# Reshaping a nanobody against a bacterial GDP-mannose pyrophosphatase

The starting nanobody sits against a helix of its target, a bacterial GDP-mannose pyrophosphatase, and reaches onto the neighboring strand and loops. All structures and effects described here come from computer prediction, not measurement.

Target sequence: MPFELIKSETLLKGRAFAIRRDWLKTPDGRETKYDIIEHGGSVILVPLDADGNLLFVRQYRHAAGTDLLELPAGTLDEGEEPAVCAAREIREETGFAAGTLEKIGEFYLAPGYSTEFMVVYLATDLKHDPLEADADEFLSVEKIPVKQALEMAEKGGIPDAKSLAALLLAQRYLW

Starting nanobody: EVQLVESGGGLVQAGGSLRLSCVASGISDDLDIMAWYRQPPGNERDWVATIIGGMTLYADSVKGRFTVSRDNAKNTLYLQMNSLEPEDTATYYCWDRKRKIWGQGTLVTVSS

Predicted structure:
Amino acid sequence: MPFELIKSETLLKGRAFAIRRDWLKTPDGRETKYDIIEHGGSVILVPLDADGNLLFVRQYRHAAGTDLLELPAGTLDEGEEPAVCAAREIREETGFAAGTLEKIGEFYLAPGYSTEFMVVYLATDLKHDPLEADADEFLSVEKIPVKQALEMAEKGGIPDAKSLAALLLAQRYLW
Amino acid sequence: EVQLVESGGGLVQAGGSLRLSCVASGISDDLDIMAWYRQPPGNERDWVATIIGGMTLYADSVKGRFTVSRDNAKNTLYLQMNSLEPEDTATYYCWDRKRKIWGQGTLVTVSS
């Protein structure tokens, strides 16, 4: 049951997202407020090569204070279609172009406080065709056999929620 | 200084074909991600097609009828439009993502 919006106010406008405060009326008439991360949306890729490996990236995530192993993902540019974003991001982050992109799912990343909505693409027929890559200084590509990646996900070896969700959605295409 | 110039628009009857061109001048480095957009009269600009590396991507409304291609020797992007419908009436714009520049547009009018 949706709450009634009373007003909204932008608290911060950052590079990747904005923060807004919404004042709401609950169905029982009480007023409350939510601080919402406004995000333009994103894509995540499941890149499968001809040898049966998934291409992951490893990068430093300051909010987590560590390097994380993740499937390649990126934020949509303003007005950018998700499929175009996926085709661009895989080249930027892994150096490989996809010959085929298939949408396999979508999800909200953190709807308790963020509008971020992710579209999931299976990427196949990969070939080396990088796009303006100085990404090698700040992330590295790791090829992991599908079976090992799924075992890692099950055993807590991939502590990144969007990657786990994408792997779950991809399972029927990977067996 | 890079400029994009579209051409090939005009009036055509439903079921007909047109080929749009977008010539990129002043280029000193590679073109990679380029796109076609269109703005129907009184509406927002809609995505039509993108060429990225060797991949081509299309909006559902034009898939199977439109083909995007490019000639790297001429720095020219093309849009072959077949089986045109009145709903395809719009100003068509060329877009270069690297430089975030638009062309001036070329008008396509499809009469019933």
């Amino acid at each position: 049951m949706p709450f009634e919006l009373i007003k909204s106010e932008t608290l911060l406008k950052g590079r990747a997202f904005a923060i807004r405060r919404d004042w709401l009326k609950t169905p029982d008439g009480r007023e409350t407020k939510y601080d919402i991360i406004e995000h333009g949306g994103s894509v995540i890729l499941v890149p499968l090569d001809a040898d049966g490996n998934l291409l992951f990236v490893r990068q430093y995530r300051h909010a987590a204070g560590t390097d994380l192993l993740e499937l390649p993902a990126g934020t949509l540019d303003e007005g950018e279609e998700p499929a175009v974003c996926a085709a661009r991001e895989i080249r930027e982050e892994t150096g490989f172009a996809a010959g085929t992109l298939e949408k396999i799912g979508e999800f909200y990343l953190a709807p308790g406080y963020s509008t971020e909505f992710m579209v999931v693409y299976l990427a196949t027929d990969l070939k080396h065709d990088p796009l303006e890559a100085d990404a090698d200084e700040f992330l590295s590509v790791e090829k992991i056999p599908v079976k090992q990646a799924l075992e890692m996900a099950e055993k807590g070896g991939i502590p990144d929620a969007k990657s786990l969700a994408a792997l779950l959605l991809a399972q029927r295409y990977l067996w | 200084e890079v400029q994009l110039v579209e051409s090939g628009g005009g009036l055509v009857q439903a079921g007909g074909s047109l080929r749009l061109s977008c010539v990129a001048s002043g280029i000193s480095d590679d073109l990679d991600i380029m796109a076609w957009y269109r703005q129907p009269p009184g509406n927002e600009r809609d995505w039509v097609a993108t060429i990225i590396g060797g991949m081509t991507l299309y909006a559902d409304s034009v898939k199977g009828r439109f083909t995007v291609s490019r000639d790297n020797a001429k720095n020219t992007l093309y849009l072959q439009m077949n089986s045109l419908e009145p709903e395809d009436t719009a100003t068509y714009y060329c877009w270069d993502r690297k430089r975030k520049i638009w062309g001036q547009g070329t008008l396509v009018t499809v009469s019933s």

Numbering runs sequentially along each chain, with no antibody scheme. Along the helix, the binder's CDR2 lays T50 against target V84, L57 against A83 and V84, and I52 against A87 and R88. Framework W47 covers target E81 and V84, while M55 reaches the strand from A98 to L101. In CDR1, I33 leans on target R88 and D32 forms a salt bridge with R91. CDR3 contributes R97, which pairs with target D77 and lies against R88 despite their like charges.

## 1. D32A

Binder D32 supplies the acidic partner for target R91. Compared with the starting design, our current lead, D32A is predicted to reduce affinity sharply. The mutant finds no convincing placement. Alanine cannot form the salt bridge, so that pair is probably an important anchor.

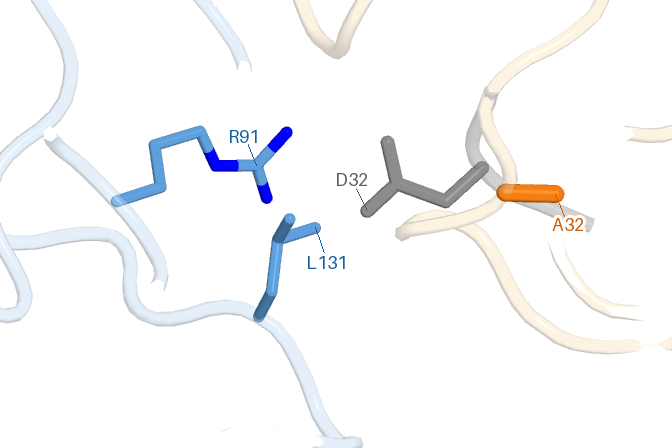
D32A beside target R91 and L131, with the old side chain gray, the new one orange and target residues blue. The close-ups each come from a single predicted structure, whose polar contacts are dashed; the text counts only contacts that most of the models share.

## 2. G53E+R97Y+K98D

Binder G53 grazes target R91 and D129, R97 pairs with D77, and K98 has no consistent partner. In the prediction, this mutant binds far more loosely than the current lead. Its position on the target is uncertain. Trading positive charge for negative near acidic loops could hurt, but the three changes cannot be separated.

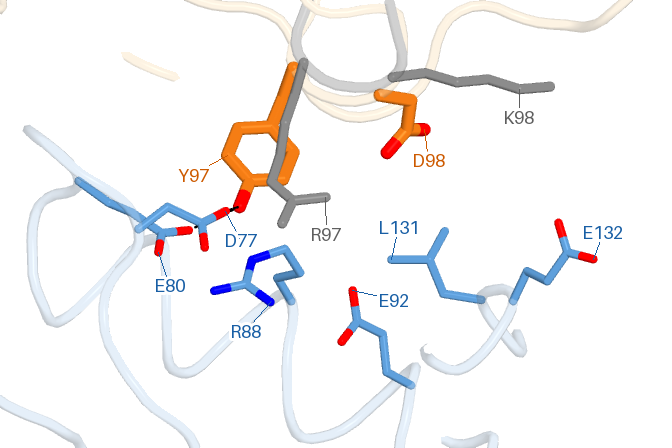
R97Y and K98D with target D77, E80, R88, E92, L131 and E132.

## 3. I52P

Binder I52 rests against A87 and R88 on the target helix. The I52P mutant is expected to bind much less avidly than the current lead. Proline keeps A87 and makes a backbone hydrogen bond to R91, but leaves R88, and binder M55 slips off target A98. The ring may force CDR2 into a less suitable shape.

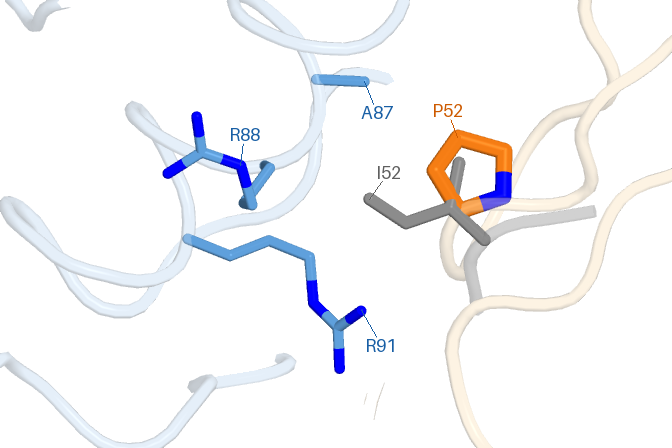
I52P with target A87, R88 and R91.

## 4. I33T+I52V+R97K

All three original binder residues touch target R88, with I52 also meeting A87 and R97 pairing with D77. Together, the changes are predicted to reduce affinity. V52 keeps A87 and K97 keeps the salt bridge, but T33 has no lasting contact. None now lies snugly against R88, though K97 keeps a like charge nearby. That collective loss of cover may be the cost.

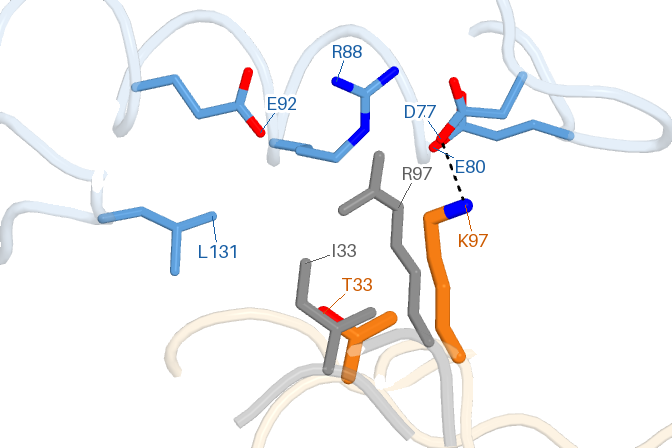
R97K and I33T with target D77, E80, R88, E92 and L131.

## 5. G53Q

Binder G53, lacking a side chain, only brushes target R91 and D129. With glutamine here, modelled binding is far looser. Q53 and I52 both reach target L131, and the I52 backbone hydrogen-bonds to R91. However, the D32–R91 salt bridge disappears and M55 leaves A98 and G99. Making room for a side chain seems to displace more valuable contacts.

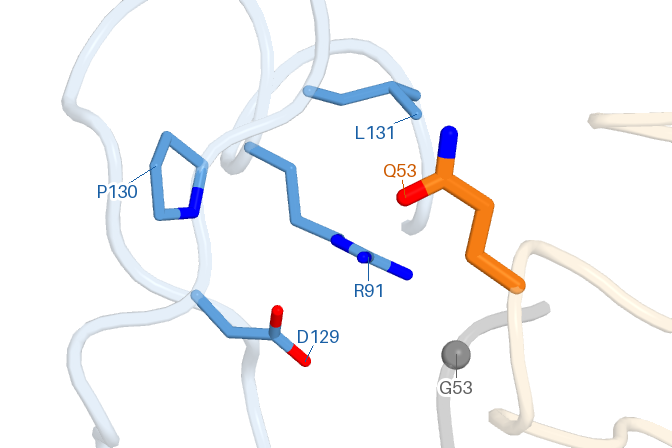
G53Q with target R91, D129, P130 and L131.

## 6. I33L

Binder I33 leans on target R88. The I33L mutant is expected to bind more avidly, and becomes the current lead. Leucine retains R88 and also reaches target L131. Branching one carbon farther out probably lets it span the arginine's aliphatic stem and the loop leucine.

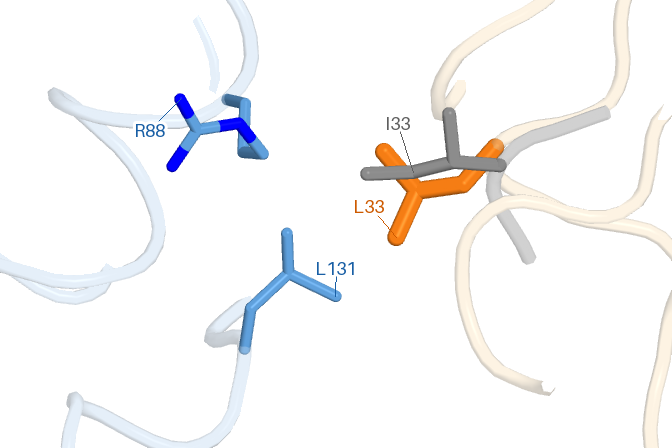
I33L with target R88 and L131.

## 7. D32N+L33T+L57I

In the current lead, D32 pairs with target R91 while sitting near the like-charged D129, L33 touches R88 and L131, and L57 covers A83 and V84. The combination is predicted to reduce affinity greatly. No reliable arrangement emerges. Neutralizing D32 is a plausible cause, given D32A, but is not isolated here.

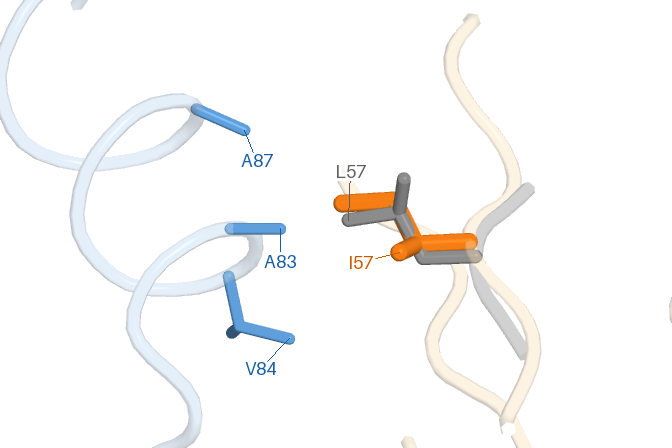
L57I with target A83, V84 and A87.

## 8. M55Q

Binder M55 lies along target A98, G99, T100 and L101. With M55Q, computed binding is much looser than for the current lead. Glutamine hydrogen-bonds to the backbone of A98 and G99 but gives up the nonpolar contacts, including L101. The new bonds probably do not repay the cost of stripping water from an amide.

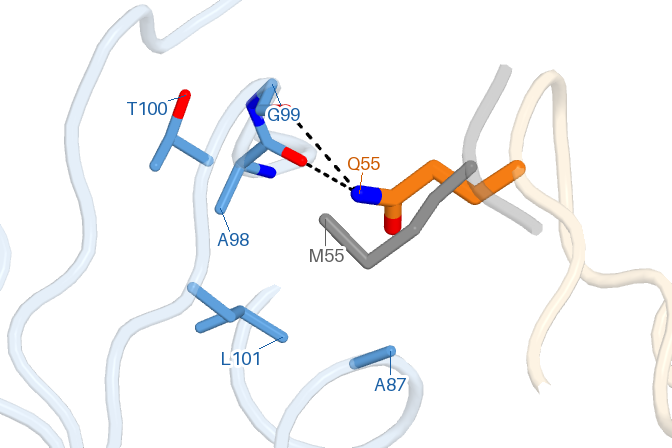
M55Q with target A87, A98, G99, T100 and L101.

## 9. I52L+G53I+R97Y

Binder I52 meets target A87 and R88, G53 skims R91 and D129, and R97 bridges to D77. This mutant is expected to bind far less avidly than the current lead. It does not dock convincingly. Crowding at 53 and losing the charge at 97 are both reasonable suspects.

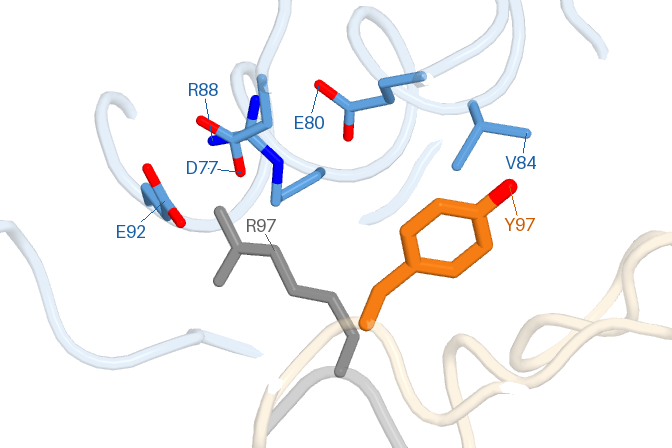
R97Y with target D77, E80, V84, R88 and E92.

## 10. I52V

This time binder I52, which contacts target A87 and R88, changes alone. I52V is predicted to enhance affinity and is carried forward with I33L. Valine touches only A87, and binder D32 no longer sits close to target D129. The smaller residue may allow a fit that eases this repulsion. Evidently, valine at 52 need not have caused the decline in mutant 4.

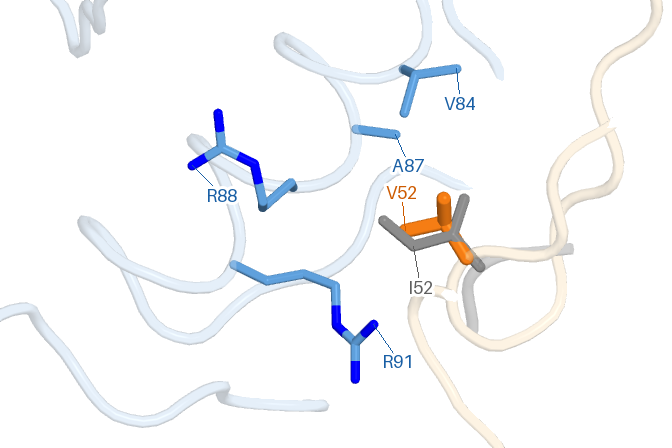
I52V with target V84, A87, R88 and R91.

## 11. S28T

Binder S28, in CDR1, has no regular contact with the target. Modelled binding with threonine is about the same, so the current lead stands. T28 also stays clear of the target, leaving its extra methyl little to do.

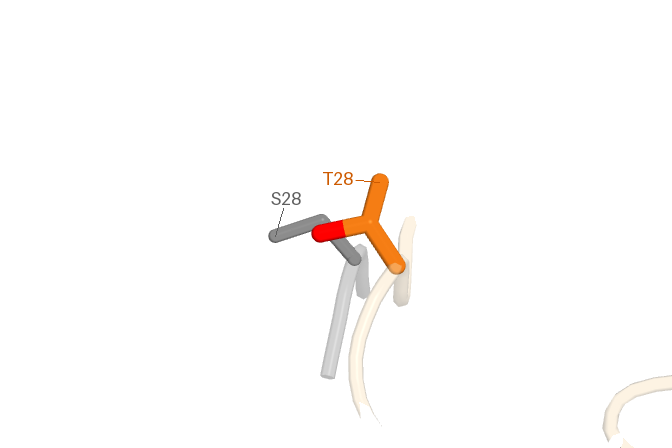
S28T, with no target residue near enough to draw.

## 12. L33I+G54D+L57I

Binder L33 touches target R88 and L131, G54 has no stable partner, and L57 covers A83 and V84. The mutant is expected to bind more avidly and becomes the current lead. Both isoleucines keep their predecessors' partners, so I33 now reaches L131 too, while D54 adds a salt bridge to target K127. That pair is the most obvious explanation, although G54D is never tested alone.

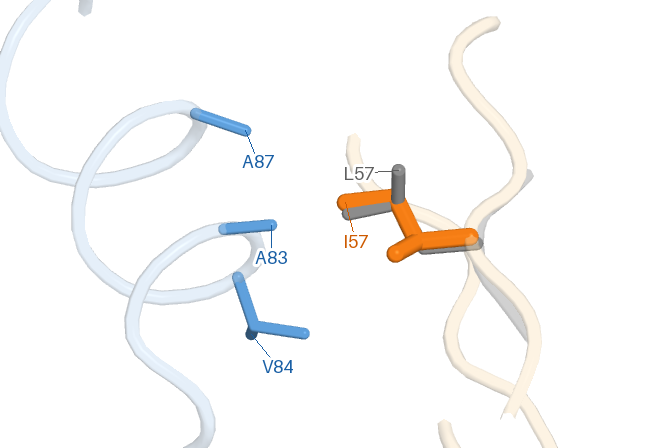
L57I with target A83, V84 and A87.

## 13. M55L

Binder M55 still spans the target strand from A98 to L101. M55L is predicted to roughly preserve affinity, and the current lead stays. Leucine touches only L101, and a salt bridge the lead makes between binder R97 and target E92 is lost. Taken with M55Q, this suggests that nonpolar contact with L101 matters more than covering the whole strand.

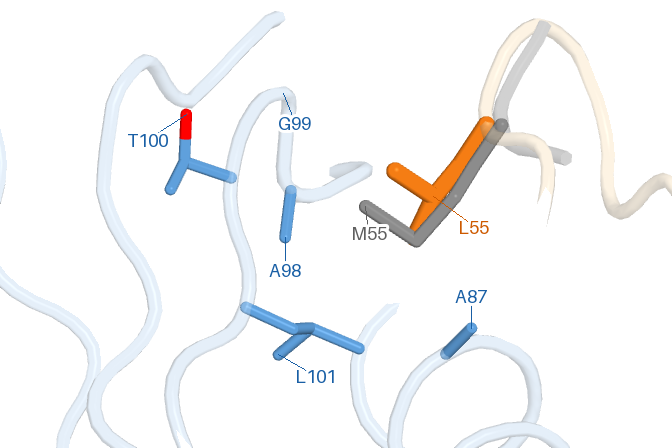
M55L with target A87, A98, G99, T100 and L101.

## 14. V52Y+G53Q+I57V

Binder V52 sits against target A87, G53 lightly meets R91 and D129, and I57 covers A83 and V84. Here, predicted binding is far looser than for the current lead. The complex has no dependable geometry. G53Q already fared badly alone, and a tyrosine beside it may add to the crowding.

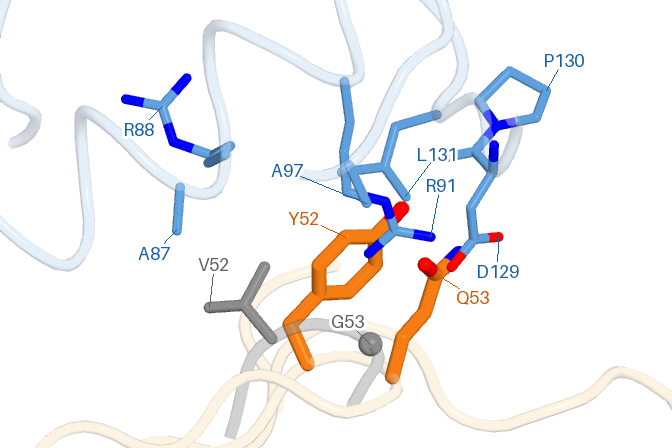
V52Y and G53Q, laid onto the earlier design's pose, with target A87, R88, R91, A97, D129, P130 and L131.

## 15. I57M

Binder I57 covers the small nonpolar patch at target A83 and V84. The I57M mutant is expected to bind much less avidly than the current lead. Methionine touches the same residues, so the contacts do not explain the drop. Perhaps a flexible, unbranched chain fits less snugly than leucine or isoleucine.

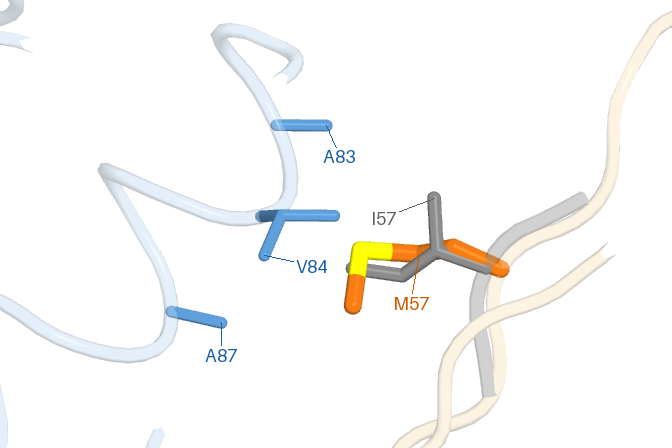
I57M with target A83, V84 and A87.

## 16. D29E+M55L+T56P

Binder D29 and T56 have no persistent target contacts, while M55 follows the strand from A98 to L101. These changes are predicted to enhance affinity, and all three are kept. E29 and P56 do not engage the target, L55 touches only L101, and the R97–E92 bridge is again lost. Since M55L alone is neutral, the gain presumably involves the other changes. Proline might stiffen CDR2 favorably, but the contacts offer no explanation.

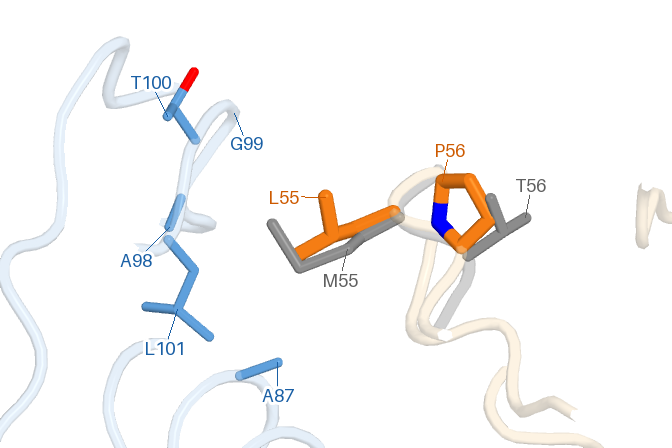
M55L and T56P with target A87, A98, G99, T100 and L101.

## What this target wants

Mutant 16 is the best design overall, with a confidently modelled interface and far stronger predicted binding than the start. It carries D29E+I52V+G54D+M55L+T56P+L57I.

Final nanobody: EVQLVESGGGLVQAGGSLRLSCVASGISEDLDIMAWYRQPPGNERDWVATIVGDLPIYADSVKGRFTVSRDNAKNTLYLQMNSLEPEDTATYYCWDRKRKIWGQGTLVTVSS

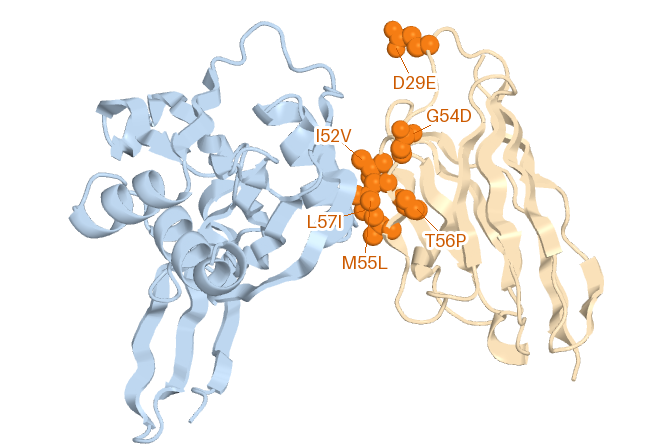
The final complex, with the target pale blue, the binder pale orange and side chains that differ from the start as orange spheres.

The predictions favor compact nonpolar side chains along the target helix: valine at binder position 52 against A87, isoleucine or leucine at 57 over A83 and V84, and either of those at 33 against R88. Position 55 suits leucine or methionine reaching target L101. Binder W47 and T50, never varied, end up against target E81 and V84.

Around that core, the favored designs pair binder D32 with target R91, D54 with K127, and R97 with D77. The evidence is most direct for D32, since positions 54 and 97 change only in combinations.

The predictions argue against removing the charge at 32, replacing G53 with a bulky residue, or using proline at 52, glutamine at 55 or methionine at 57. They do not reward new contacts that come at the expense of the R91 salt bridge or the nonpolar contact with L101.